User: The target is a Trm112 family protein from Pseudomonadota.

Target sequence: MDTKHLDMIVCPVTKSPLQHLDSERLAQMNTAIDAGGVHNHAEQSVSESLGEALVTHDGRVIYPIVDGIPILLEEESIDWNQIVE

Starting nanobody: QVQLQESGGGLVQAGSSLRLACAATGSDFILFNMGWYRQAPGKQRGMVAIISVNGKTIYADSVKGRFTISRDNAKNTVYLQMNSLKPEDTATYYCHAVDLIKYDGYYDVSSYWGQGTQVTVSS

Structure prediction before any mutation:
Amino acid sequence: MDTKHLDMIVCPVTKSPLQHLDSERLAQMNTAIDAGGVHNHAEQSVSESLGEALVTHDGRVIYPIVDGIPILLEEESIDWNQIVE
Amino acid sequence: QVQLQESGGGLVQAGSSLRLACAATGSDFILFNMGWYRQAPGKQRGMVAIISVNGKTIYADSVKGRFTISRDNAKNTVYLQMNSLKPEDTATYYCHAVDLIKYDGYYDVSSYWGQGTQVTVSS
């Protein structure tokens, strides 16, 4: 039910379609989060691992999903270019 | 086309409670998420609490156990009950809403902000 709507949502900034961040890239992001090197668009540290996320199709802009709730706000988004591996 | 109006801010002593309200008005909208963000002088705006249309809630760690977000869908209003207030809770509190608009096979996302209500907690 919820995944049906998530697959049909566009990024509020770029208007690009969103998709679930795959498990490999999610794990890479969580490794970087655990190391303390990840900041959101508002320049706040992201300190908790993510269970799910959405990403633009170009792989650049990531929105956290927390307890099934997508956080569709640029200030909370994460730029993939921070994630080195 | 969603307008958000906050109310309930003020100056209180530490340990006090306040209840913020944010009423959404307008036409042709579906409110997906509603919530509260806050910004203190010299700090960046940060999430305080979010409540989904289904009633699921998210809280910032700094407010868990003290703040409660709730939603009255009949009135299109979100509330923030703030208990055991601390000086570090001093900030401008902004109401935020996300509307989803169906658009040619996609849901477009519109984000709306209120003008903010000041909460000041003196020690």

Advisor: Every structure described here, and every gain, loss or lack of change, is computed rather than measured.

User: With each chain numbered sequentially, what happens if the binder has F to H at position 32 and I to V at position 58?

Advisor: Predicted binding is reduced. In the parent, F32 in CDR1 rests on target P70 and L72, and I58 in CDR2 on target V66 and I69. The mutant cannot be placed reliably, but both mutations remove nonpolar surface, which may weaken those contacts.

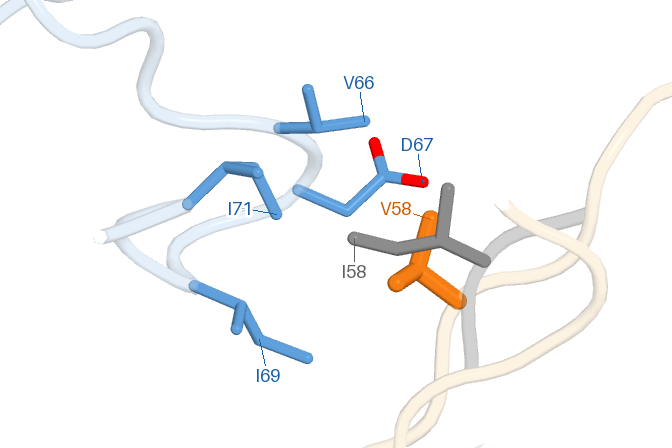
I to V at position 58, with the old side chain gray, the new one orange, and target V66, D67, I69 and I71 blue. The close-ups each come from a single predicted structure, whose polar contacts are dashed; the text goes by what most predictions agree on, which may be fewer bonds.

User: What about F to W at position 32 with Y to P at position 107?

Advisor: This mutant comes out far behind in the prediction, with no dependable pose. The parent's Y107 in CDR3 forms backbone hydrogen bonds with target M8 and V10. Proline lacks an amide hydrogen and could disrupt that pairing, while tryptophan might crowd target P70 and L72.

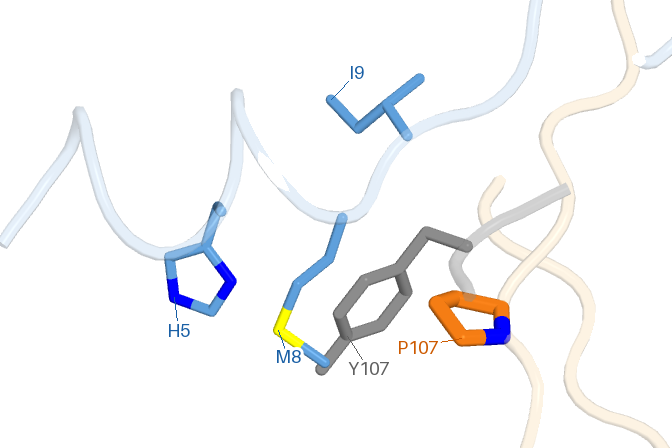
Y to P at position 107, overlaid on the parent's pose beside target H5, M8 and I9.

User: And S to N at position 52 with Y to Q at position 106?

Advisor: It is predicted to bind much worse. Binder S52 originally touches target I69, and binder Y106 lies against target V10. The new contacts are uncertain, though polar amides may suit these hydrophobic partners poorly.

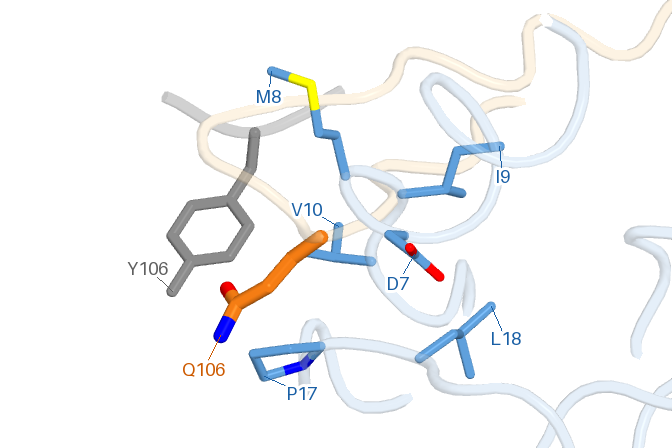
Y to Q at position 106, overlaid near target M8, I9 and V10.

User: How about G to M at position 105 with D to Y at position 108?

Advisor: The pair is expected to reduce affinity, and its placement is unclear. Tyrosine cannot keep the salt bridge from binder D108 to target K15. Methionine may also restrict the loop where glycine only grazed target M8.

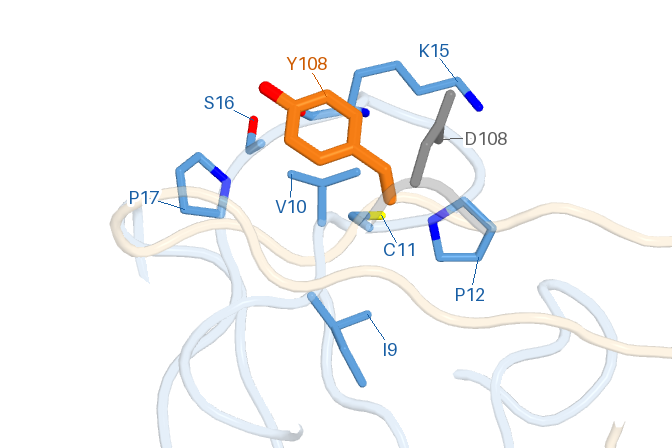
D to Y at position 108, overlaid near target V10, P12 and K15.

User: What do N to L at position 33 and S to T at position 52 do?

Advisor: Predicted binding is improved, and this mutant becomes the parent. Binder N33 hydrogen-bonded to the backbone of target P70, whereas L33 packs against target I69 and I71. Binder T52 keeps serine's contact with target I69 and adds a hydrogen bond to target D67. The pair seems to suit a loop that is both hydrophobic and acidic.

The pose also shifts: binder Y37 and M47 gain hydrogen bonds to target E76 and Q44, respectively, and binder D61 no longer sits near the like charge of target E48. Neither mutation can take the credit alone.

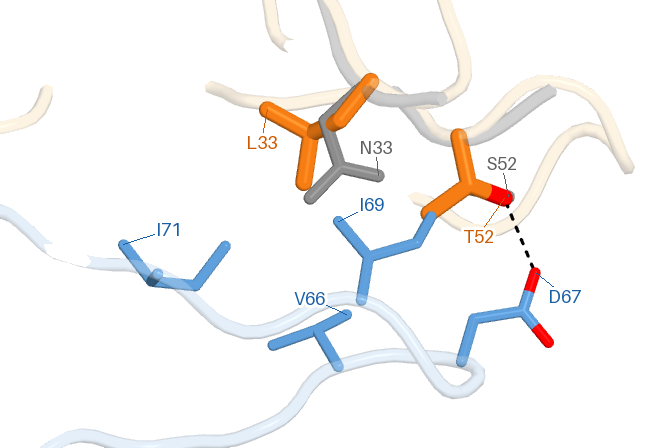
S to T at position 52 and N to L at position 33, with the old binder overlaid on the new pose near target V66, D67, I69 and I71.

User: What about I to L at position 58?

Advisor: That gives a far poorer predicted binder, with no trustworthy pose. The parent's I58 contacts target V66. Leucine is similarly hydrophobic, so isoleucine's shape probably matters.

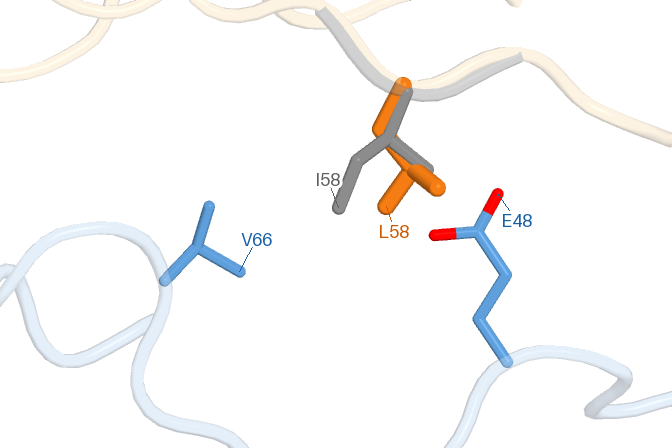
I to L at position 58, overlaid near target E48 and V66.

User: And N to Q at position 54 with Y to F at position 107?

Advisor: Predicted binding is greatly reduced. Binder N54 hydrogen-bonds to target D67, and the longer glutamine may overshoot. Binder Y107 only brushes target M8 in this parent, and without a reliable mutant structure, the cost of losing its hydroxyl is unclear.

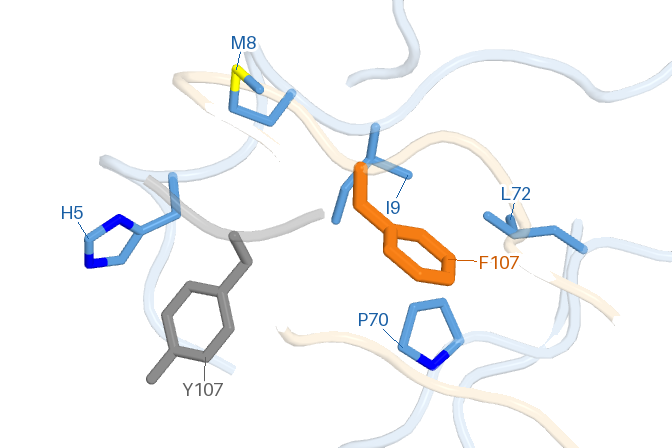
Y to F at position 107, overlaid near target H5, M8 and I9.

User: How does K to Y at position 56 fare with S to G at position 111?

Advisor: It falls far behind in the prediction, and its contacts are unresolved. The parent's K56 lies against target V66, while its S111 skims target L73. A rigid ring may fit worse than flexible lysine, or glycine may loosen CDR3.

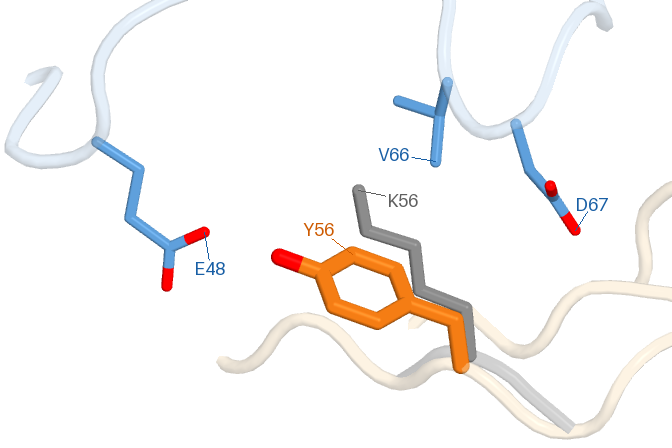
K to Y at position 56, overlaid near target E48, V66 and D67.

User: What about I to L at position 50 with Y to A at position 107?

Advisor: This mutant is predicted to bind far worse and has no convincing placement. Leucine changes the branching of a side chain that meets target V66, and alanine removes a ring lightly touching target M8. Either could be responsible.

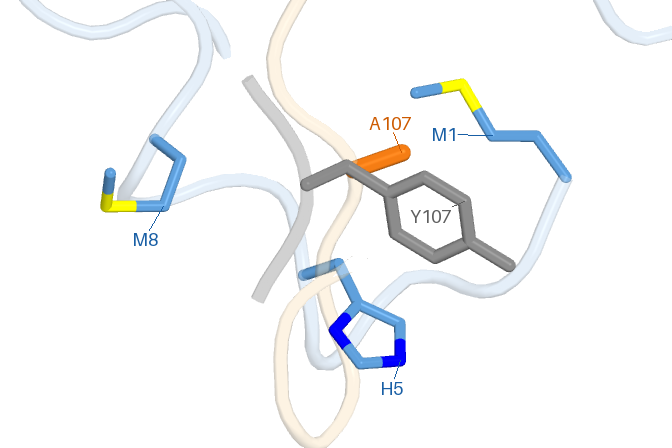
Y to A at position 107, overlaid near target M1, H5 and M8.

User: What does L to F at position 33 do?

Advisor: It is expected to reduce affinity sharply. Binder L33 sits against target I69 and I71. No clear pose emerges for phenylalanine, whose ring may be too bulky there.

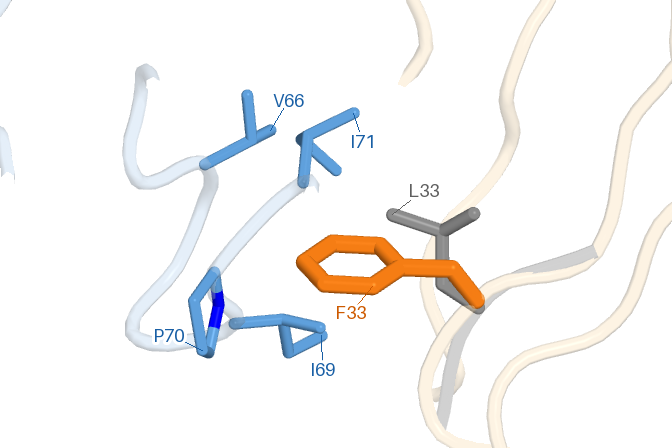
L to F at position 33, overlaid near target I69, P70 and I71.

User: And S to N at position 111?

Advisor: This mutant comes out far ahead in the prediction and becomes the parent. Serine grazed target L73, and asparagine lightly touches both target L72 and L73. Its longer amide might reach the target's backbone, but these faint contacts do not explain so large a gain.

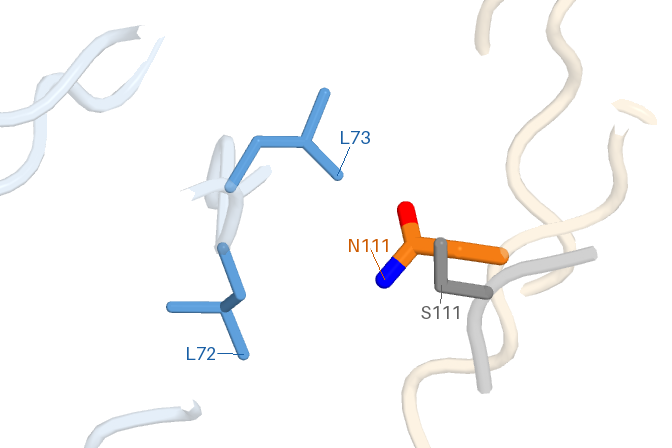
S to N at position 111, beside target L72 and L73.

User: How about N to Y at position 111?

Advisor: Predicted binding is much reduced, and the pose becomes uncertain. The space beside target L72 and L73 may accept a small amide but not a large ring.

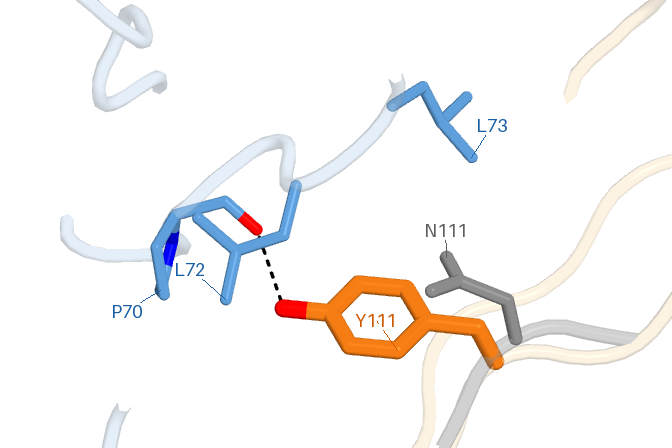
N to Y at position 111, beside target P70, L72 and L73.

User: What happens with F to V at position 32 and L to Y at position 33?

Advisor: The result is a much poorer predicted binder. Both positions still touch target I69, and binder Y33 also reaches target I71, but binder I50 loses target V66. Tyrosine's bulk may disturb neighbouring packing, although the smaller valine could contribute too.

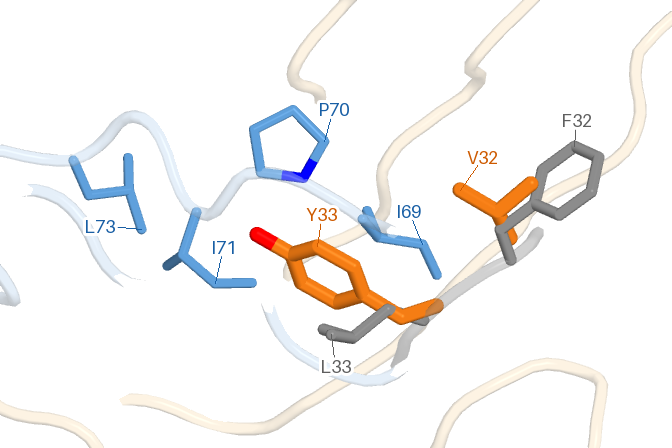
L to Y at position 33 and F to V at position 32, beside target I69, P70, I71 and L73.

User: And F to H at position 32 with H to L at position 96?

Advisor: Together they are expected to enhance affinity, and both pass into the new parent. Binder H32 keeps phenylalanine's contact with target I69, while binder L96 touches target L73 more lightly than histidine did. Elsewhere, binder M47 loses target E76, but binder Y107 gains packing against target M1 and hydrogen bonds to the backbone of target D2 and H5. The benefit may therefore be indirect, through a repositioned CDR3, and cannot be assigned to either mutation.

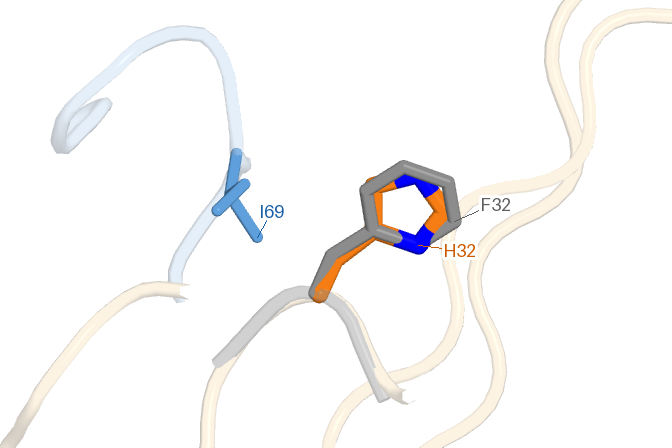
F to H at position 32, beside target I69.

User: What about I to F at position 50 with D to S at position 108?

Advisor: It is predicted to bind worse. Binder position 50 trades target V66 for I71, and position 108 trades a glancing contact with target M8 for one with I9. Binder L100 gains target I69 and P70, but binder Y37 loses target E75 and binder Y107 its hydrogen bond to target D2. Those losses may outweigh the new packing.

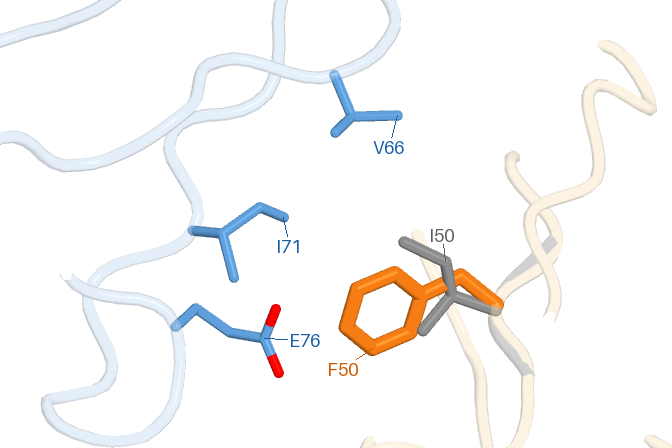
I to F at position 50, beside target V66, I71 and E76.

User: What does D to L at position 99 do?

Advisor: Predicted binding is essentially unchanged, so the parent stays. Neither side chain contacts the target consistently. Binder K102 and Y107 pick up target H5 and L6, respectively, while binder V109 loses target I9, perhaps balancing out.

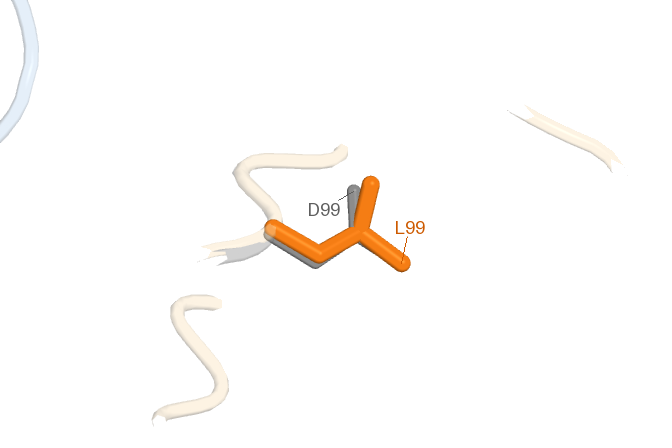
D to L at position 99, with no target residue close enough to draw.

User: How about L to D at position 33 with T to S at position 52?

Advisor: This mutant comes out far behind in the prediction and cannot be positioned with confidence. Aspartate puts a charge where leucine met hydrophobic target I69, which is probably costly. Serine keeps a hydroxyl but lacks the methyl group that may help threonine pack against target D67 and I69.

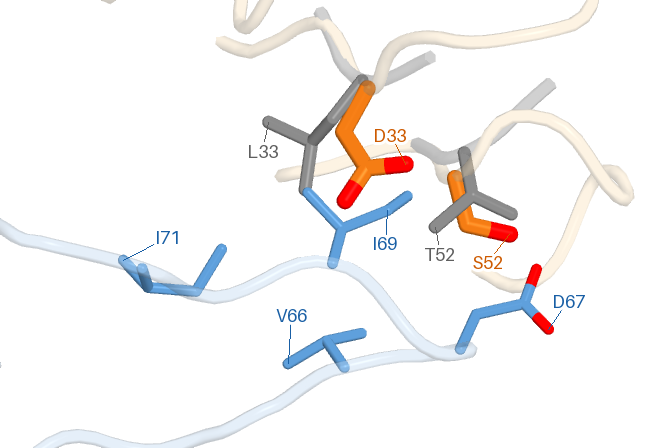
T to S at position 52 and L to D at position 33, overlaid near target V66, D67, I69 and I71.

User: And N to P at position 111?

Advisor: Predicted binding is reduced. The parent's N111 now hydrogen-bonds to the backbone of target L72. Proline instead packs against target L73, as does binder L96, while binder Y37, Y107 and V109 lose interactions with target E75, H5 and I9, respectively. The added packing apparently does not compensate.

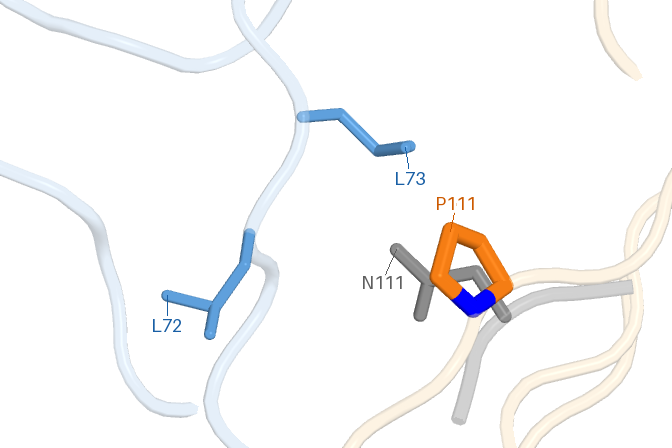
N to P at position 111, beside target L72 and L73.

User: Which design is best overall, and what does this target want from a binder?

Advisor: The best design carries H32, L33, T52, L96 and N111, and is predicted to bind far better than the starting nanobody, with a confidently modelled interface.

Its sequence: QVQLQESGGGLVQAGSSLRLACAATGSDFILHLMGWYRQAPGKQRGMVAIITVNGKTIYADSVKGRFTISRDNAKNTVYLQMNSLKPEDTATYYCLAVDLIKYDGYYDVSNYWGQGTQVTVSS

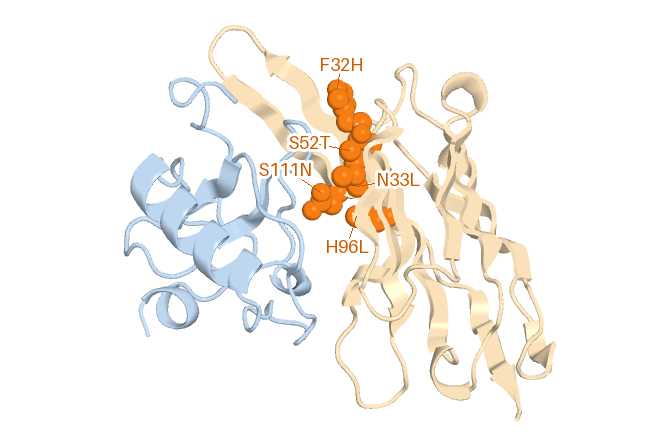
The whole final complex, with the target pale blue, the binder pale orange, and side chains that differ from the start as orange spheres.

The predictions favor closely fitted packing along the target's stretch from V66 to L73. Binder I50, K56 and I58 cover target V66, with isoleucine preferred over leucine at 58. Binder H32, L33 and V98 meet target I69, and a medium aliphatic side chain appears best at 33. Binder Y37 and W113 lay aromatic rings against target L73.

They also favor short polar side chains around that patch: binder T52 and N54 for target D67, and binder N111 for the backbone of target L72. Framework R45 forms a salt bridge with target E75, while the CDR3 tyrosines Y106 and Y107 engage the target's N-terminal segment.

The predictions argue against aromatic rings at binder positions 33 and 111, and against proline at 111. Less certainly, because the evidence comes from paired mutations, they also disfavor a negative charge at 33 and replacing binder I50 or Y107.